# Fitting a minibinder to the surface of CqsS

The surface this binder covers is mostly helical, with a few loop residues alongside. It mixes hydrophobic side chains, including valine, leucine and phenylalanine, with polar ones. It belongs to the CAI-1 autoinducer sensor kinase/phosphatase CqsS from Bacteroidota.

Target sequence: MTQVRKVLVAEDSSVIINLTKNVLMFENYHITAVKNGKQVLEKLAKEDFDLILMDINMPEMDGIECTTAIRALENPNKANIPIVAITGNYKNYTMDDFKKAGLNDYVQKPLDYDHLLATVKKHLS

Starting minibinder, 85 residues: NEAEGMTPEEIERVDMALNSLVARIFKLLYQPMTEAALREVRRLRAAVQGALDTPDGEQARYAADGLYRKAERAHREYQRQEGAQ

All structures and binding effects here come from computation rather than experiment. Each round edits the working design, meaning the best so far, and is compared with it.

## 1. What does N19F do in helix 1?

Result: Computed binding goes down. Phenylalanine replaces a small amide with a hydrophobic ring, but neither version can be placed reliably on the target, so contacts offer no explanation.

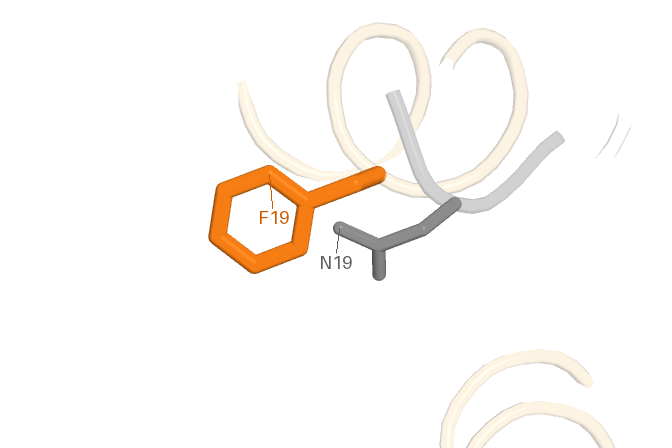
N19F, with the old binder overlaid on the new pose, the old side chain gray and the new one orange; target residues, otherwise blue, are too distant to draw. Only one of the repeated predictions is pictured each time, with dashes for its possible hydrogen bonds; the description keeps to bonds found in a majority of the models.

## 2. How does K70Q fare in helix 3?

Result: The calculation disfavors it. Glutamine keeps the position polar while removing its positive charge. The binder's placement remains uncertain, leaving the cause open.

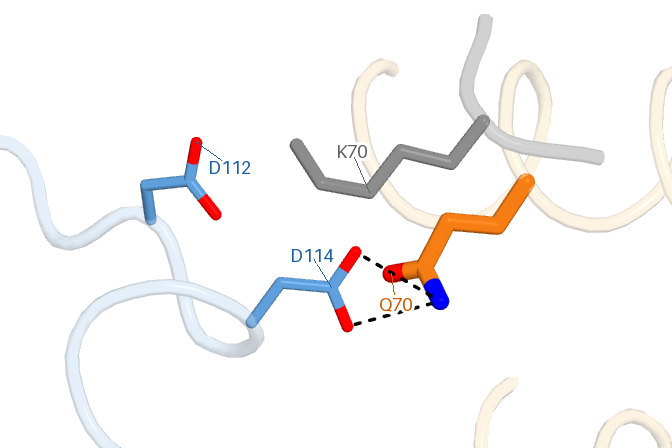
K70Q beside target Asp112 and Asp114.

## 3. What happens with Q59F?

Result: The modelled interaction gets weaker. This helix 3 side chain loses its ability to hydrogen bond, though without a dependable pose no lost partner can be named.

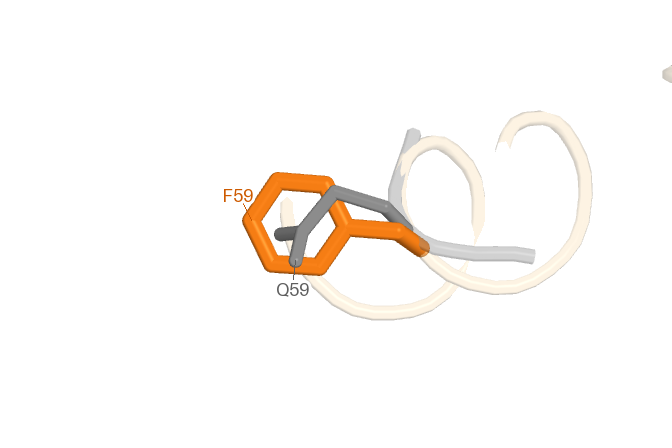
Q59F, with the old binder overlaid on the new pose and no target residue near enough to draw.

## 4. What is the effect of K70T?

Result: Computed binding falls. Threonine, like glutamine, is neutral, so the charge of binder Lys70 may matter, but there is no trustworthy complex to check.

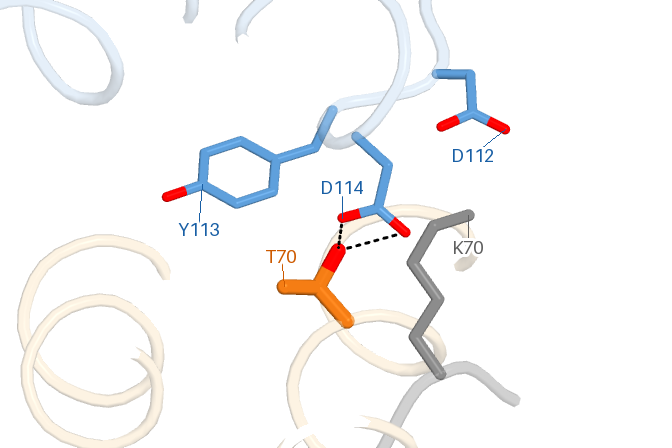
K70T with target Asp112, Tyr113 and Asp114.

## 5. Does D56S make a difference?

Result: The modelled interface deteriorates. Serine shortens this helix 3 side chain and removes a negative charge. The docking is still too uncertain to show why that hurts.

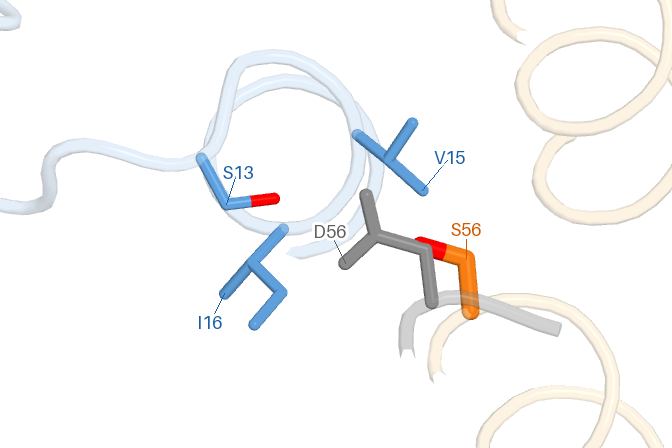
D56S near target Ser13, Val15 and Ile16.

## 6. How does Q59Y compare?

Result: It is disfavored by the calculation. Even with a hydroxyl, a ring here leaves the pose unresolved. The starting sequence remains the working design.

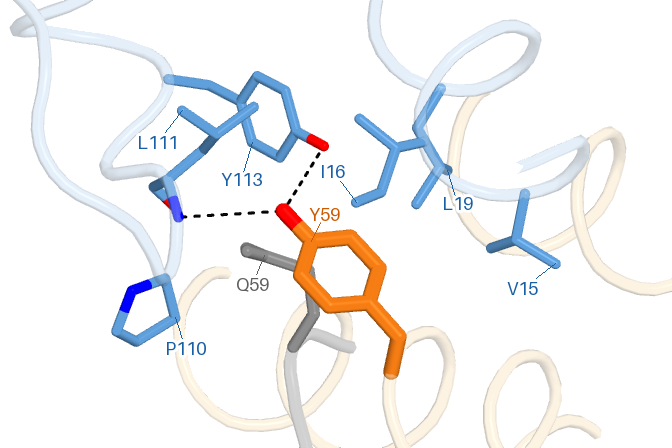
Q59Y among target Val15, Ile16, Leu19, Pro110, Leu111 and Tyr113.

## 7. What comes of L18Y?

Result: Computed binding goes up, and L18Y joins the working design. The binder now has a pose clear enough to read, yet its Tyr18, in helix 1, makes no consistent contact with the target. The ring may act through the binder's own packing; the contacts do not explain the gain.

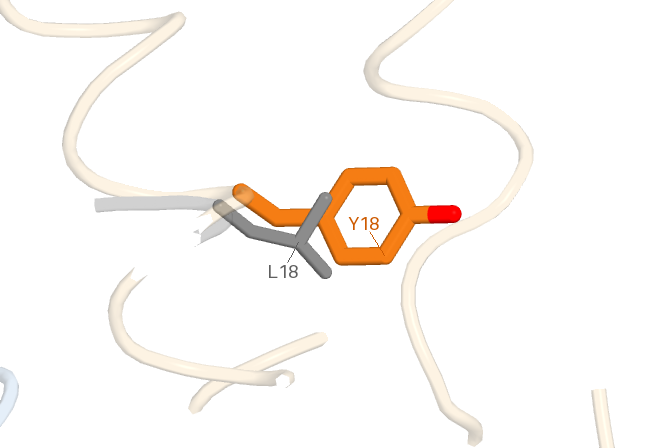
L18Y, with no target residue within drawing distance.

## 8. What does Y30K + Y62I do?

Result: The modelled interaction weakens. In helix 1, binder Lys30 still touches target Phe26 but lacks the tyrosine's hydrogen bond to target Glu27. In helix 3, binder Tyr62 lies across target Pro110, Leu111 and Asp112, whereas isoleucine reaches only the proline.

Elsewhere, binder Lys27 leaves target Phe26, binder Gln59 leaves target Ile16, and binder Lys70 shifts its packing from target Asp114 to Tyr113. This round cannot divide the blame between the edits.

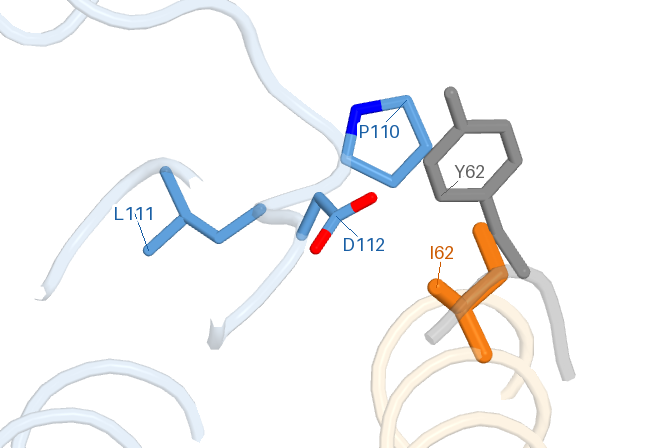
Y62I with target Pro110, Leu111 and Asp112.

## 9. What about Y62I alone?

Result: Computed binding drops. The pose becomes uncertain once binder Tyr62 is gone. Its broad ring plausibly covers target Pro110, Leu111 and Asp112 in a way this working design depends on.

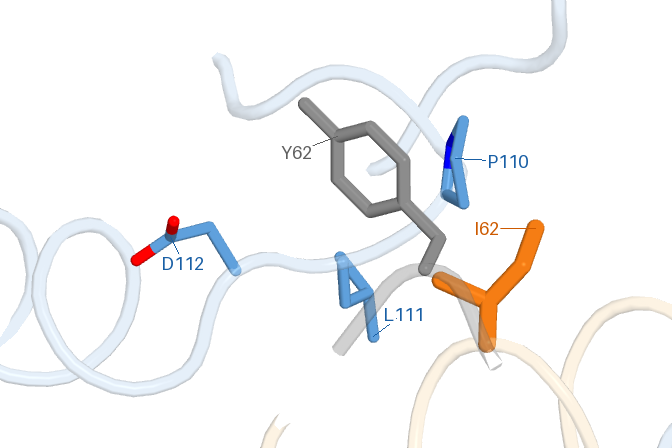
Y62I beside target Pro110, Leu111 and Asp112.

## 10. How does Q59V fare?

Result: The modelled interface deteriorates sharply. Binder Gln59 nestles against target Ile16, Pro110 and Leu111 and hydrogen bonds to the backbone of that leucine. Valine is shorter and its side chain cannot make this bond, which may be why the variant has no reliable placement.

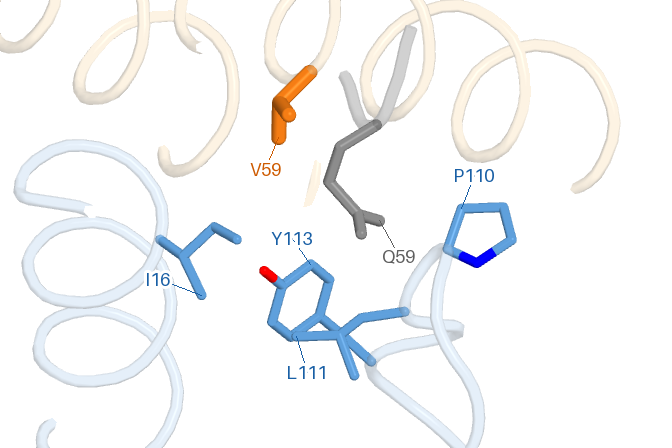
Q59V with target Ile16, Pro110, Leu111 and Tyr113.

## 11. What follows from N19Y + Y62I?

Result: Computed binding goes far down. In the working design, binder Asn19 rests against target Val15 and Leu19, while binder Tyr62 covers the stretch around target Pro110. With both replaced, no clear pose emerges. The loss exceeds that of Y62I alone, suggesting that N19Y adds to it.

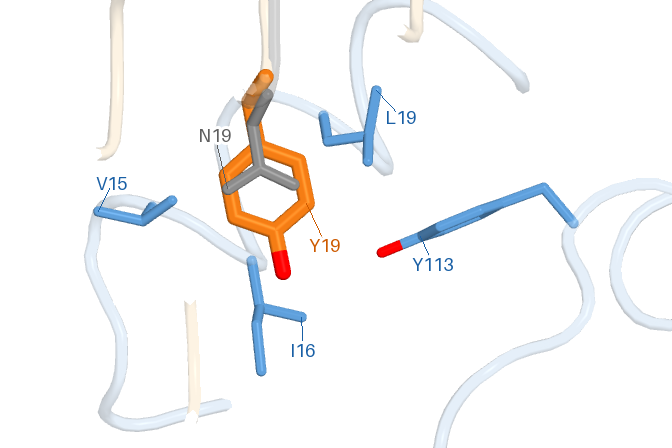
N19Y near target Val15, Ile16, Leu19 and Tyr113.

## 12. What does K70Y change?

Result: The calculation strongly disfavors it. Binder Lys70 forms a salt bridge with target Asp114, which neutral tyrosine cannot reproduce. Losing that charge pair may explain why the docking becomes uncertain.

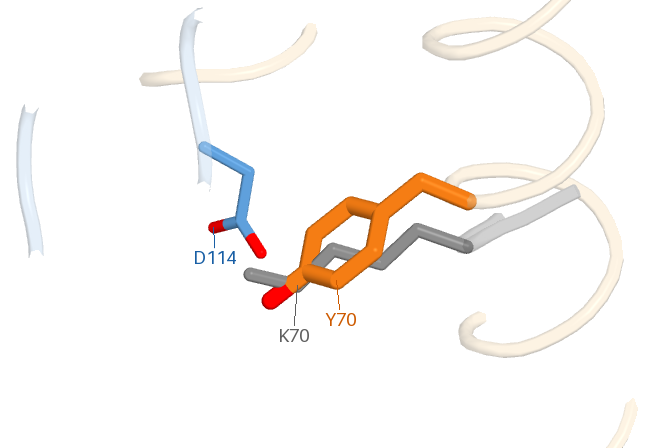
K70Y and target Asp114, with the variant overlaid on the earlier design's pose.

## 13. How does Y30K + Y62L compare?

Result: The modelled interaction gets weaker. The pair removes binder Tyr30, which meets target Phe26 and Glu27, and binder Tyr62, which spans target Pro110 to Asp112. Reduced aromatic coverage is a possible cause, but the new pose is unreliable and neither edit is isolated.

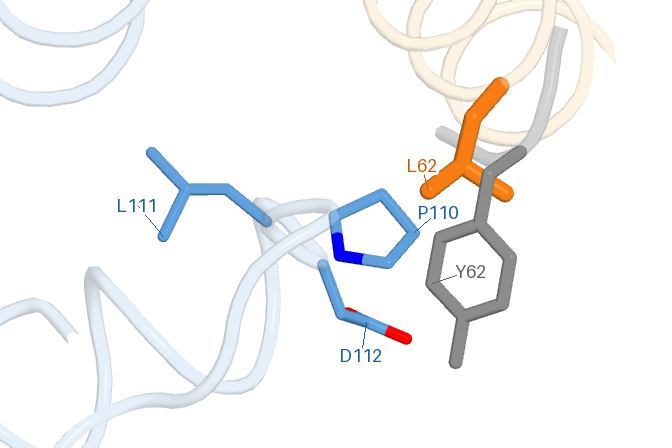
Y62L with target Pro110, Leu111 and Asp112.

## 14. What happens with D56W?

Result: Computed binding falls steeply. Binder Asp56 hydrogen bonds to target Ser13 and sits against target Val15; with tryptophan, the binder has no well-defined position. Since serine is also disfavored, bulk is probably only part of the story, and the carboxylate's reach and bonding may matter.

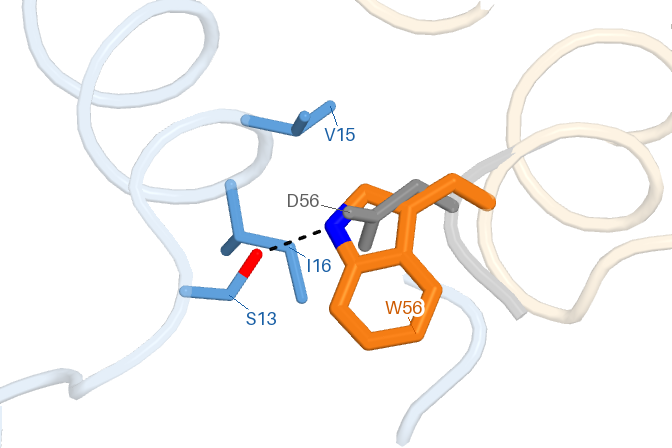
D56W beside target Ser13, Val15 and Ile16.

## 15. What does N19Y do by itself?

Result: The modelled interaction becomes much weaker, so this edit suffices for a large loss without Y62I. Binder Asn19 touches target Val15 and Leu19, and those hydrophobic neighbors might seem to invite a ring. Yet both phenylalanine and tyrosine are disfavored, perhaps for lack of room, though their uncertain poses cannot confirm it.

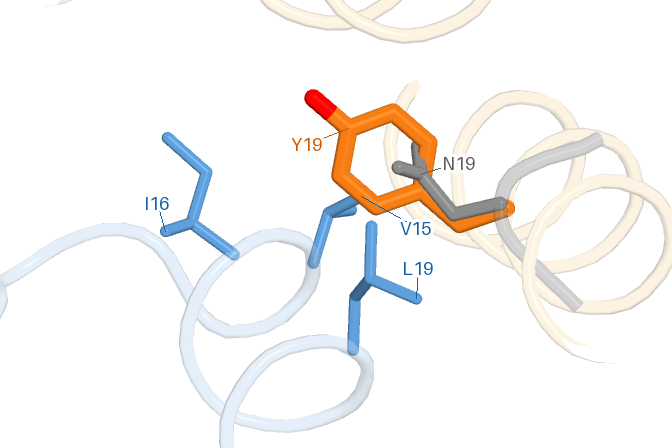
N19Y with target Val15, Ile16 and Leu19.

## 16. What is the effect of Q59G?

Result: It is heavily disfavored by the calculation. Glycine removes the side chain that bonds to the backbone of target Leu111, and may also loosen helix 3. No dependable pose remains. Aromatic, branched and minimal replacements all lose here, pointing to a need for glutamine's length and amide.

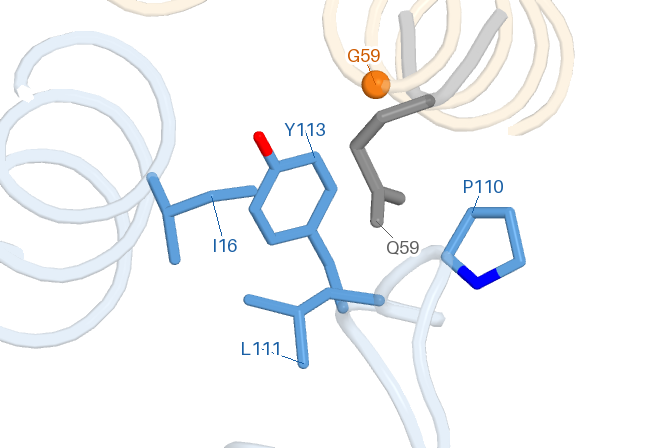
Q59G near target Ile16, Pro110, Leu111 and Tyr113.

## 17. How does K70W fare?

Result: The modelled interface deteriorates greatly. Tryptophan cannot keep the salt bridge to target Asp114, and the binder's placement is again in doubt. Every replacement tried here, small or large, is neutral and disfavored, consistent with a role for positive charge.

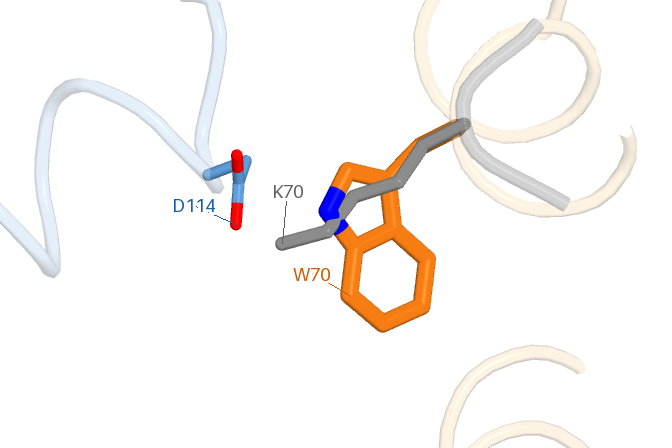
K70W and target Asp114, with the variant superimposed on the earlier design's pose.

## 18. What comes of A60L?

Result: Computed binding rises sharply, and A60L joins L18Y in the working design. Binder Ala60, in helix 3, has no lasting contact with the target, whereas leucine reaches target Val15 and Leu19. The longer side chain probably fills a gap and buries hydrophobic surface.

The surroundings adjust too. Binder Phe26 now meets target Asn22, and binder Ala63 meets target Leu19. Binder Met16 leaves target Asn18, and binder Asn19 gives up its packing against target Val15 and Leu19.

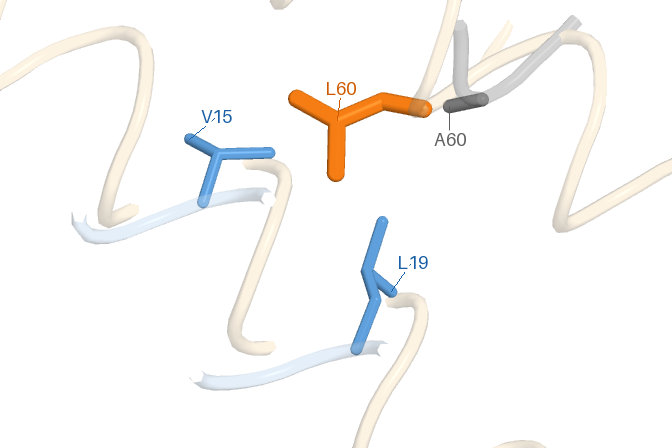
A60L with target Val15 and Leu19.

## 19. What does Y62I + A74R do?

Result: The modelled interaction gets stronger, and both helix 3 edits are kept. Binder Ile62 retains target Pro110 but loses the tyrosine's contacts with target Leu111 and Asp112. Binder Arg74 only grazes target Phe26, where alanine had no consistent contact.

Meanwhile, binder Lys70 comes to lie against target Phe26. Binder Met16 leaves target Ser14, binder Gln59 leaves target Ile16, and binder Asn19 loses a hydrogen bond to the backbone of target Val15.

These contacts do not readily explain the gain. Y62I alone is disfavored in round 9, but that design lacks A60L, and A74R is never tried alone, so the credit stays with the pair.

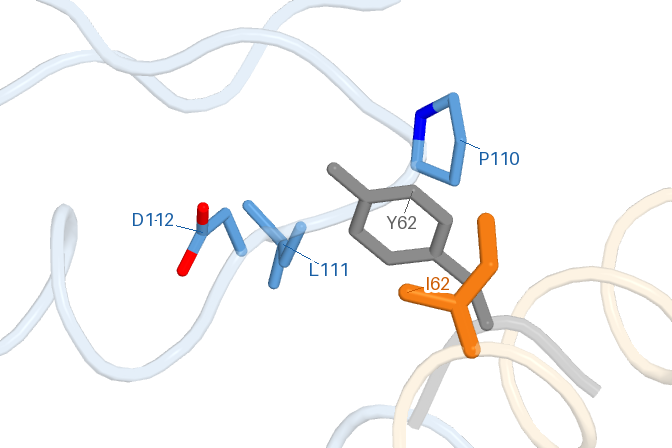
Y62I alongside target Pro110, Leu111 and Asp112.

## What this target wants from a binder

The best design overall is that of round 19, carrying L18Y + A60L + Y62I + A74R. Its computed binding is far above that of the start, and its interface is predicted with confidence.

Final sequence: NEAEGMTPEEIERVDMAYNSLVARIFKLLYQPMTEAALREVRRLRAAVQGALDTPDGEQLRIAADGLYRKAERRHREYQRQEGAQ

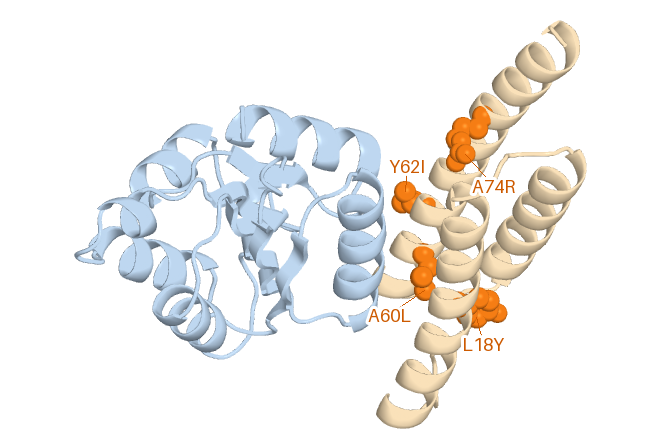
The whole final complex, with the target pale blue, the binder pale orange and side chains that differ from the start as orange spheres.

The predictions favor hydrophobic cover for target Val15 and Leu19. Leucine at binder position 60 gives the largest computed gain, with binder Val22 and Ala63 also against target Leu19. Further along helix 1, binder Phe26 covers target Asn22 and Val23, while binder Leu29 and Tyr30 meet target Phe26. Those supporting residues are never edited singly.

Around that center, the calculation prefers particular polar side chains: binder Asp56 for its hydrogen bond to target Ser13, binder Gln59 for the backbone of target Leu111, and a compact binder Asn19, which ends up hydrogen bonded to target Asn18. Lysine is preferred at binder position 70, although its partner is target Asp114 in an earlier design and target Phe26 in the final one.

Tyrosine is favored at binder position 18, apparently indirectly. Binder position 62 covers target Pro110, with isoleucine favored only in the company of binder Leu60 and Arg74. The predictions argue against aromatic rings at binder positions 19, 56, 59 and 70, and against the smaller substitutes tried at the last three. Here they favor extending a hydrophobic side chain toward the target's hydrophobic patch while keeping the polar residues around it.